# Side-chain swaps in a minibinder against an Fe2OG dioxygenase domain

This site asks one small protein to satisfy opposite chemistries. A cluster of arginines lies close to acidic side chains, an exposed strand offers backbone hydrogen bonds, and charged loops flank both. The target is a eukaryotic Fe2OG dioxygenase domain-containing protein, and the binder has 94 residues. All structures and changes in binding here are computed, not measured.

Target sequence: MAPRSKPKSKHSKSQSADPSSLKTLAKTPQRPNWPTLTPLVPTLDLTVTTLLRNQILLIPNFFTTTLCRTYTTFLSTLPLATTPGKPKRGEAVRVNDRFQVHDPTFAQMLWTQTSLQELVTHFESPSIWGGEVLGLNPNIRVYRYRPGQFFDKHYDESNQLNVGEPSIGAKTTWTLLIYLSRCEGGQTVFYPEGPKNGPIPEPIVAEVEPGLALLHRHGDDCLLHEGREVKGGEKWVLRSDLVVKR

Starting binder: MTLEEALEAAFKEAFGDDEDLKAKIRIVSPGRPPLTLPVEKGPDDATYEAVRERIRPDEDSVEITIRLFAKDPDDGDTTATASRITVRFKREDE

The predicted pose of the binder on its target:
């Protein structure tokens, strides 16, 4: 005699959701179904370009044009919120559309499934990272700048966090930006420091190009920088940070 | 106005009435690493002494950057804005 299991299921009815009961779902946002990180340029074909020594590094074609399009199509489905235009004291004016999620799994994918881990780990002067690099900040930020939108002059500060199991004390040291689209305007512009009564240093301009990764030092030695006004098209940026052991 | 009085006036203008606003000062000097100091409760004697060490004996002004920090409640990032200020003072030997 074969044993028989009895299906029991069931009262589970898809309930028509009461709109007011859905309001509490915002407290636990679902992780996005990020597209796979393919296709990519092989690591041996990537070059880390120094835009400013010890301060700003570029990786052209870090994402392929195809991957950028896949990502911007996906990111357009996320619930982005437009920032208010009125800053509090100490805040730079920022006008963009944004989405934020804590996603350690995606941070790990971005670190290990692209060339990023290899390029950072084998960088010729690894002391510039400010410590033993553990990976990427699980705080994943997505920004969209439409025409007229911008992020005024500011500095990025280091944040402390805990990563891993068992938990390890860590801090952020470098901002990682991945540009995913082409637009008119929207450049990331850095303003180096000059001495009192000396010549004003030339601004350093990073043009927005699809697939470009930009790493810049943040914290005490962060350069003043801005995202200039987008004049046409849309500027899409994916952000994380390098994380080092404290 | 003394250096201390001029610095306090600059900080009061930068902070306004916000006692919880976090700040750092920064001074760039030729041939030296930049000076960066946190300011938790306004400038104190250690702040004045550090700034004074960056002023040459024949100078009656110093250019400082006051960085004011804010945490963004939506993306969790901390950023800062800056005011670059020339602080003028009367030297102690005058």
């Amino acid at each position: 005699m074969a044993p028989r299991s009895k299906p029991k299921s069931k009262h589970s009815k898809s309930q028509s959701a009461d709109p007011s009961s859905l309001k509490t779902l915002a407290k636990t946002p679902q992780r996005p179904n990020w597209p796979t990180l393919t296709p990519l340029v092989p690591t041996l074909d990537l070059t880390v370009t120094t835009l400013l020594r010890n301060q700003i590094l570029l990786i052209p074609n870090f994402f392929t044009t195809t991957l950028c399009r896949t990502y911007t199509t996906f990111l357009s489905t996320l619930p982005l919120a437009t920032t208010p235009g009125k800053p509090k004291r100490g805040e730079a004016v920022r006008v963009n559309d944004r989405f934020q999620v804590h996603d350690p799994t995606f941070a790990q994918m971005l670190w290990t499934q692209t060339s990023l881990q290899e390029l950072v780990t084998h960088f010729e002067s690894p002391s510039i990272w400010g410590g033993e690099v553990l990976g990427l900040n699980p705080n994943i930020r997505v920004y969209r700048y439409r025409p007229g939108q911008f992020f005024d002059k500011h500095y990025d500060e280091s944040n402390q966090l805990n990563v891993g199991e068992p938990s390890i004390g860590a801090k952020t040291t470098w901002t990682l930006l991945i540009y995913l689209s082409r637009c008119e305007g929207g450049q990331t512009v850095f303003y180096p420091e000059g001495p009192k009564n000396g010549p004003i240093p030339e601004p350093i301009v990073a043009e927005v190009e699809p697939g470009l990764a930009l790493l810049h030092r943040h914290g005490d030695d962060c350069l003043l920088h801005e995202g200039r006004e987008v004049k046409g098209g849309e500027k899409w940026v994916l952000r994380s940070d390098l994380v080092v052991k404290r | 106005m003394t250096l201390e009085e001029a610095l306090e006036a600059a900080f009061k203008e930068a902070f306004g009435d916000d006692e919880d606003l976090k700040a750092k000062i920064r001074i760039v000097s030729p041939g030296r690493p930049p000076l960066t100091l946190p300011v938790e409760k306004g400038p104190d004697d250690a702040t004045y002494e550090a700034v004074r060490e960056r002023i040459r004996p024949d100078e009656d002004s110093v250019e400082i950057t006051i960085r004011l920090f804010a945490k963004d409640p939506d993306d969790g990032d901390t950023t800062a804005t800056a005011s670059r200020i020339t602080v003028r003072f009367k030297r102690e030997d005058e």

Binder residues are given by position, and names such as R98 always belong to the target. Each mutant is made from the template, the best design so far, and compared with it.

## Strands 3 and 4 and the loop between them

The first mutant swaps L to V at position 68 and A to P at position 70, both in strand 3. The leucine grazes G90 and the alanine rests against E91. The prediction is a worse binder. Both contacts survive, but the aspartates at positions 72 and 74 lose their salt bridges to target arginines. Proline lacks a backbone NH and may distort the strand leading to them, though the valine could contribute.

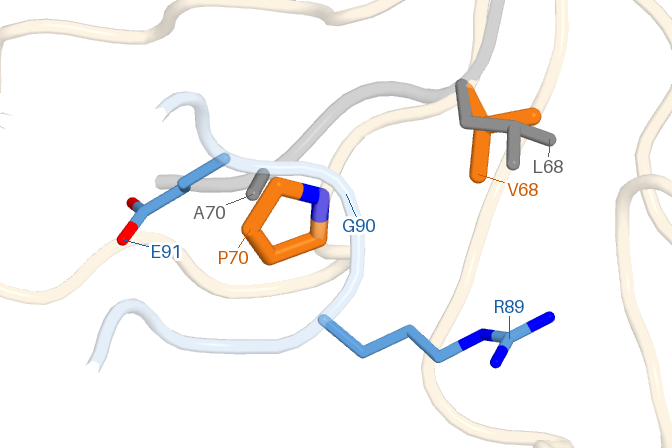
L to V at position 68 and A to P at position 70 near R89, G90 and E91, with old side chains gray, new ones orange and target residues blue. Throughout, dashed lines are the polar contacts of just the one model drawn; some don't hold up in repeat predictions, and the text doesn't count them.

Next come D to W at loop position 74 and A to D at position 80 in strand 4. The aspartate forms a salt bridge with R98, and the alanine pairs its backbone with Y155. Predicted binding after these swaps is greatly reduced. The tryptophan lies against R98 and Q100 without a complementary charge, while position 80 loses its backbone pairing and position 81 leaves G90. Either the lost salt bridge or the loosened strand could be responsible.

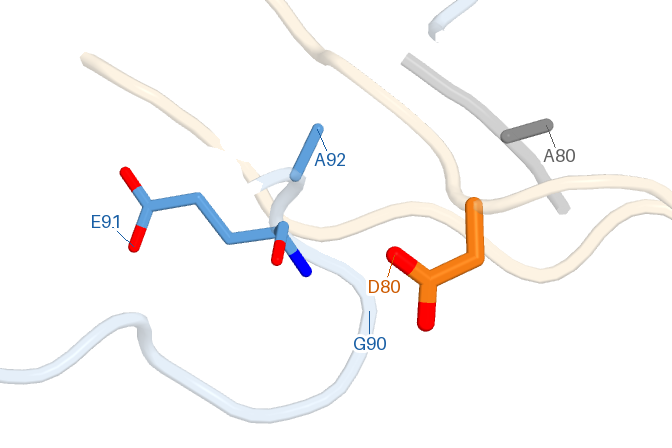
A to D at position 80 near G90, E91 and A92, with the old binder laid onto the new pose.

In strand 3, S to E at position 61 comes with V to E at position 62. The serine hydrogen-bonds to K196, which the valine only brushes. Against the template, this mutant is computed to be worse. Position 62 gains a salt bridge to K196, and position 61 keeps only its backbone hydrogen bond. An exposed ion pair may be too weak to repay the loss of the serine's bond and of a strand-favoring valine.

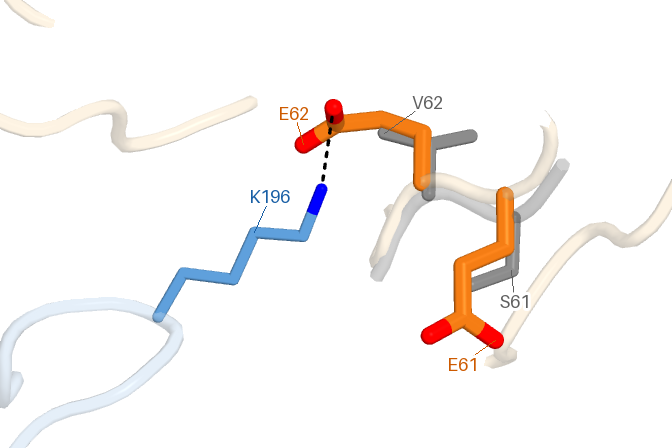
S to E at position 61 and V to E at position 62, beside K196.

Another mutant combines D to Q at loop position 75 with A to W at position 80, the partner of Y155. The aspartate bridges R94 and R98, hydrogen-bonds to N139 and Y143, and contacts Q100 and R141. This yields a binder predicted to grip far less firmly. The glutamine merely skims N139 and N159, and position 72 loses its salt bridges too. The tryptophan keeps the backbone pairing and adds contact with E157, so the missing charge is the likelier cause.

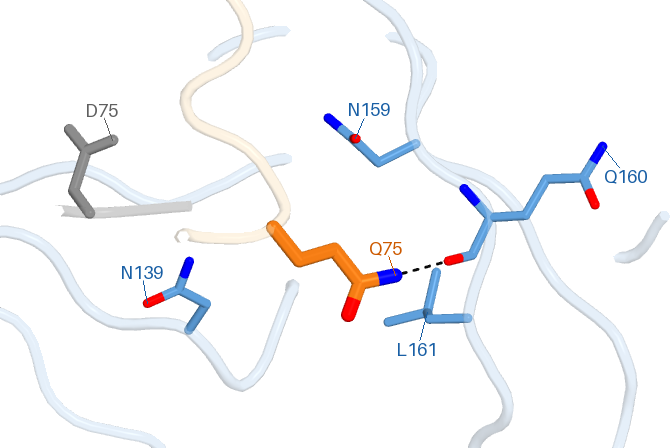
D to Q at position 75 near N139, N159, Q160 and L161, with the old binder laid onto the new pose.

## Strand 4 and its neighbors

E to R at position 13 in helix 1 accompanies T to V at position 79 in strand 4. The glutamate has slight contact with R89, and the threonine sits against H154. The pair is predicted to compromise affinity. The valine still meets H154, and position 13 gains a backbone hydrogen bond to R89, so the contacts do not explain the loss. Removing a hydroxyl in polar surroundings or bringing a positive charge near R89 might.

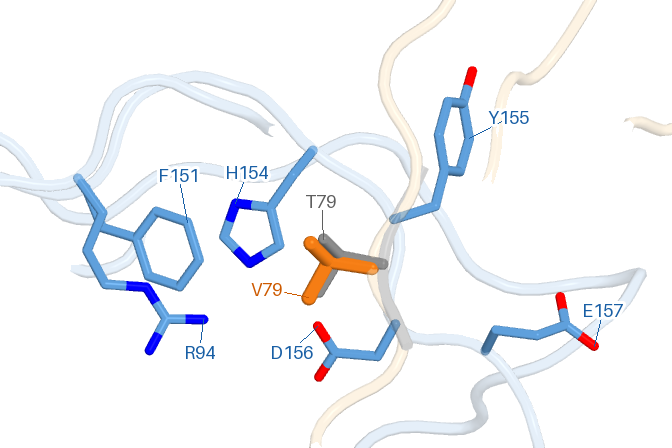
T to V at position 79, among R94, F151 and H154 to E157.

Within strand 4, the next swaps are T to P at position 78 and T to D at position 81. The first threonine pairs its backbone with E157 and hydrogen-bonds to N159. The second hydrogen-bonds to the G90 backbone and nestles against E91 and A92. The model reports severely impaired binding and cannot place the mutant reliably. Proline cannot donate a backbone hydrogen bond, and aspartate would bring like charge toward E91, so either may unseat the strand.

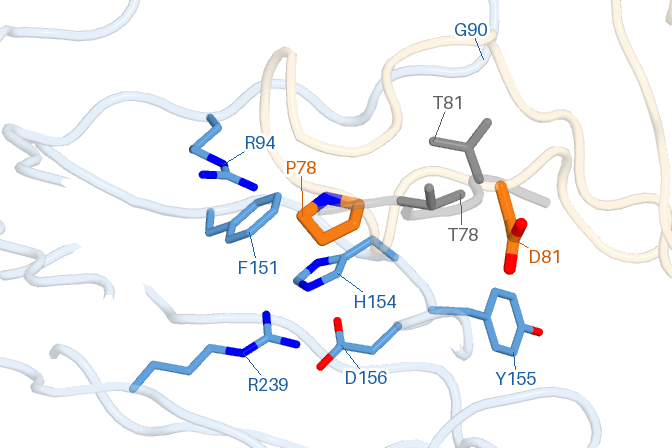
T to P at position 78 and T to D at position 81 near G90, R94 and H154 to D156, with the mutant laid onto the template's pose.

In neighboring strand 3, V to L at position 62 joins F to V at position 69. The original valine brushes K196, and the phenylalanine leans on E157. The prediction is essentially no change in binding. The leucine stays marginal and position 69 nearly leaves E157, while position 80 picks up contact with that glutamate. The aromatic ring appears dispensable.

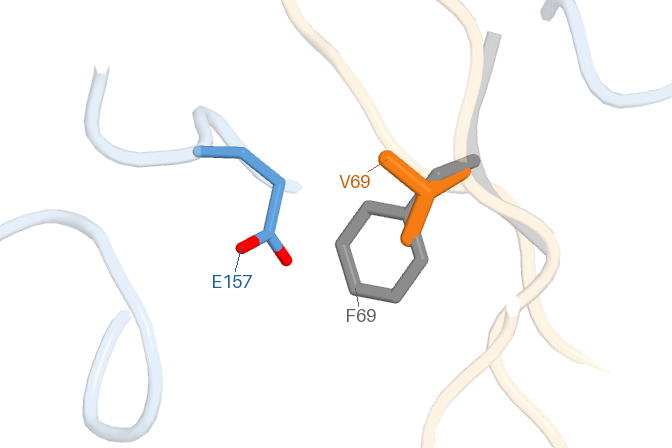
F to V at position 69, beside E157.

K to A at position 41, a loop site with no stable target contact, is tried with T to K at position 78, which engages E157 and N159. Binding after these swaps is predicted to be reduced. The lysine keeps the backbone pairing and touches N159, but the hydrogen bond to N159 is gone. That loss may matter, although an indirect effect from position 41 cannot be excluded. The template remains the starting design.

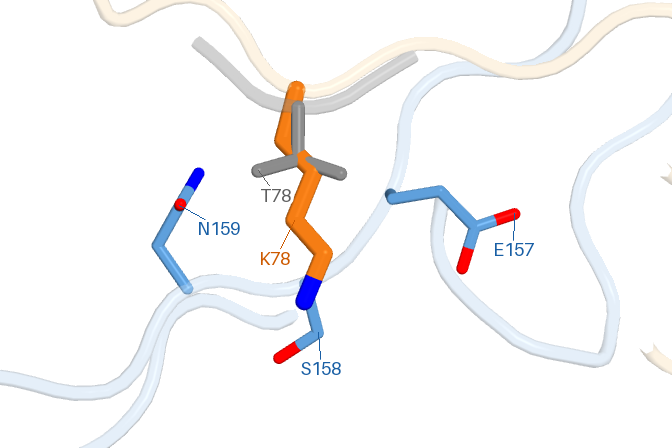
T to K at position 78, alongside E157, S158 and N159.

## The loops around R89, K196 and D220

R to Y at position 26 in strand 1 is paired with A to K at position 70, the residue against E91. The arginine bridges E193 and D221 and hydrogen-bonds to the D220 backbone. Set against the template, the mutant is computed to be far worse. The tyrosine manages only a hydrogen bond to D220, and the lysine hardly reaches K88 or E91. Positions 36 and 67 lose their hold on D220, and position 63 leaves K196. The arginine probably anchors this acidic flank, though its swap is not tested alone.

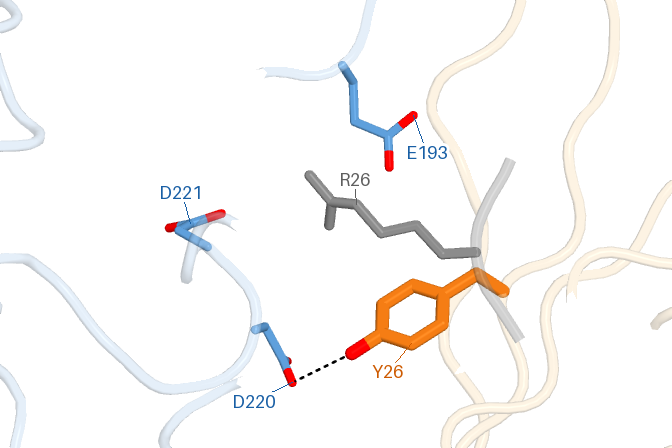
R to Y at position 26, facing E193, D220 and D221.

Two binder loops change with L to I at position 21 and P to D at position 30. The leucine lies against R89, and the proline only grazes P195. The result is a binder predicted to grip the target more firmly. The isoleucine keeps the R89 contact, and the aspartate meets K196 and hydrogen-bonds to its backbone. Position 18 also gains a salt bridge to R89. A polar group that engages the K196 loop is a plausible benefit, but the swaps share the credit. This mutant becomes the template.

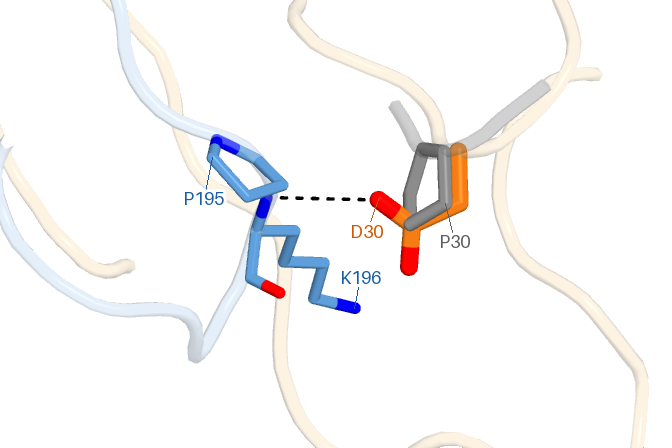
P to D at position 30, beside P195 and K196.

## The central hairpin and its flanks

F to I at position 69 is combined with T to K at position 78. Both old residues contact E157, and in this template the threonine has no hydrogen bond to N159. The swaps are predicted to leave affinity about as it is. The isoleucine holds on to E157, while the lysine keeps the backbone pairing, touches N159 and hydrogen-bonds to the S158 backbone. The cost of lysine here, if any, seems to depend on context. Neither swap is kept.

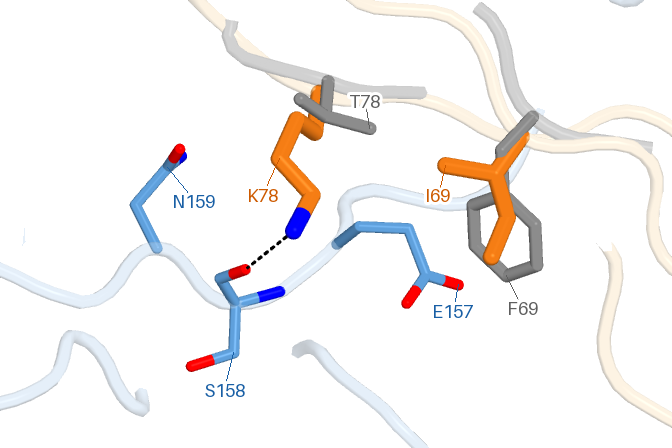
F to I at position 69 and T to K at position 78, near E157, S158 and N159.

The next mutant reverses charges, with D to R at position 74 and D to R at position 77. The first aspartate bridges R98. The second, in strand 4, bridges R141 and R239 and hydrogen-bonds to Y143. The model predicts heavily impaired binding. Position 74 now puts positive charge beside R98, and position 77 does so beside R94 and R239. Repulsion and lost ion pairs likely outweigh the new salt bridge from position 77 to D156.

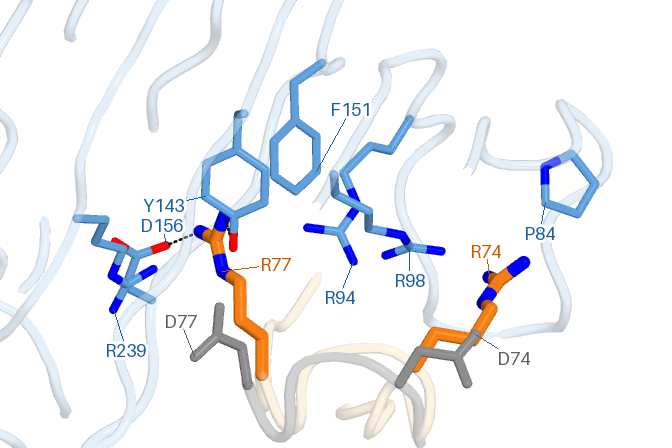
D to R at positions 74 and 77, among R94, R98, Y143, F151, D156 and R239.

E to V at position 63 in strand 3 comes with A to G at loop position 82. The glutamate rests against K196 without a salt bridge, and the alanine against Y155. The prediction is a better binder. The valine retains K196, while the glycine only skims Y155 and L224. Position 28 gains contact with E193 and K196, and position 30 bonds to the N197 backbone, although the bridge from position 18 to R89 goes. Valine may suit both the strand and the lysine's hydrocarbon stem, and glycine may let its loop relax. Both swaps enter the template.

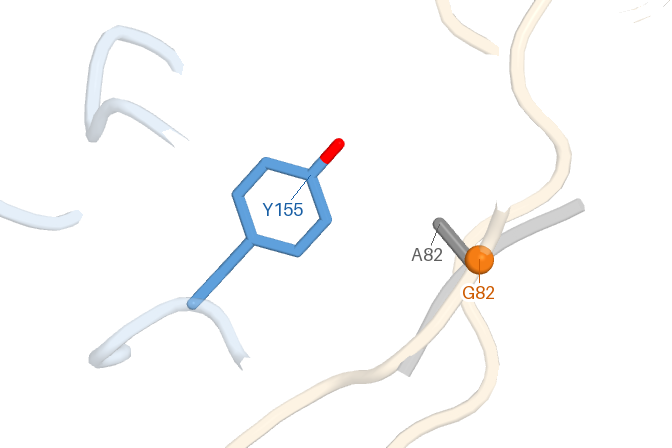
A to G at position 82, beside Y155.

T to K at position 36 in strand 2 is tried with D to Y at position 75. The threonine touches D220, and the aspartate bridges R94 and R98 within its polar network. Predicted binding after these swaps is sharply reduced, and no dependable bound arrangement emerges. As with glutamine, a neutral residue at position 75 probably fails to satisfy the arginines, though the lysine may add to the damage.

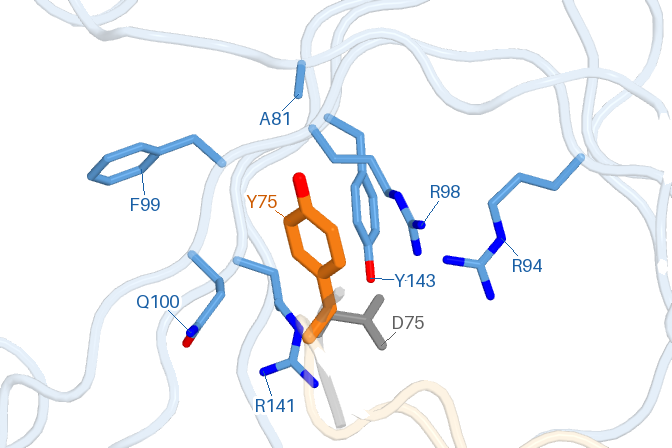
D to Y at position 75, among R94, R98, Q100, R141 and Y143.

T to H at position 81 goes with R to V at loop position 84. The threonine fits against G90, E91 and A92. The arginine hydrogen-bonds along the backbone from E193 to K196 and contacts I200. Relative to the template, the computed result is worse. The histidine pairs with the G90 backbone but leaves E91 and A92, and the valine makes no lasting contact. Positions 28 and 30 lose their recent gains, suggesting that the arginine helps hold this target loop in place.

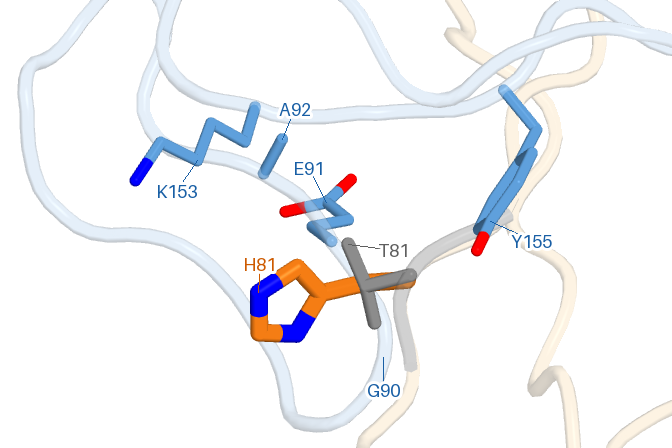
T to H at position 81, near G90, E91, A92, K153 and Y155.

A to Y at position 14 in helix 1 accompanies T to D at position 78. The alanine's backbone bonds to R89, and the threonine's pairs with E157. This yields a binder expected to grip less firmly. Both interactions persist, but position 84 loses contact with I200 and its bond to K196. The local contacts offer little explanation, although aspartate is a poor strand former and sits here beside acidic E157.

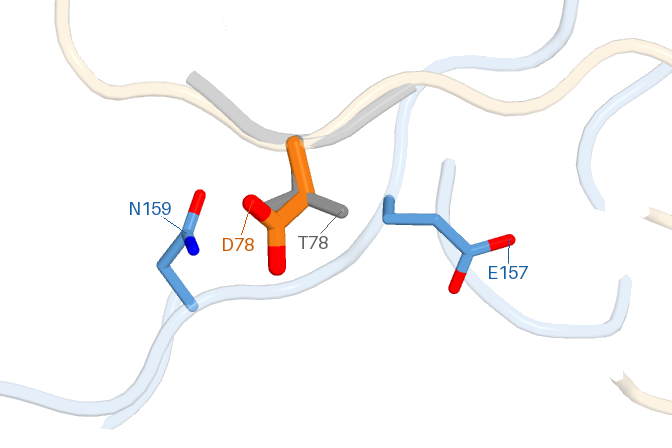
T to D at position 78, beside E157 and N159.

## What this target wants

The best design is predicted to bind better than the start, with a confidently modelled interface. It carries L to I at position 21, P to D at position 30, E to V at position 63 and A to G at position 82.

Final binder: MTLEEALEAAFKEAFGDDEDIKAKIRIVSDGRPPLTLPVEKGPDDATYEAVRERIRPDEDSVVITIRLFAKDPDDGDTTATGSRITVRFKREDE

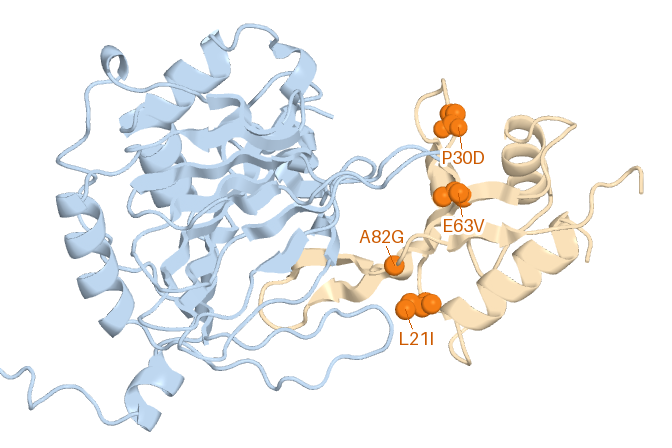
The whole final complex, with the target pale blue, the binder pale orange and side chains that differ from the start as orange spheres.

The predictions favor an acidic hairpin tip, with aspartates at positions 72, 74, 75 and 77 facing R94, R98, R141 and R239. They favor an intact strand 4, its backbone paired with E157 and Y155 through positions 78 and 80, with threonines at positions 78, 79 and 81. On the flank, they favor arginine at position 26 for E193 and D221, and at position 84 for the backbone from E193 to K196. Aspartate at position 30 and valine at position 63 suit the K196 loop, while position 69 tolerates smaller hydrophobic residues.

The predictions argue against neutralizing or reversing the tip's charge, putting proline in strands 3 and 4, and adding aspartate at positions 78, 80 or 81. Because every mutant carries two swaps, these preferences for single positions remain inferences.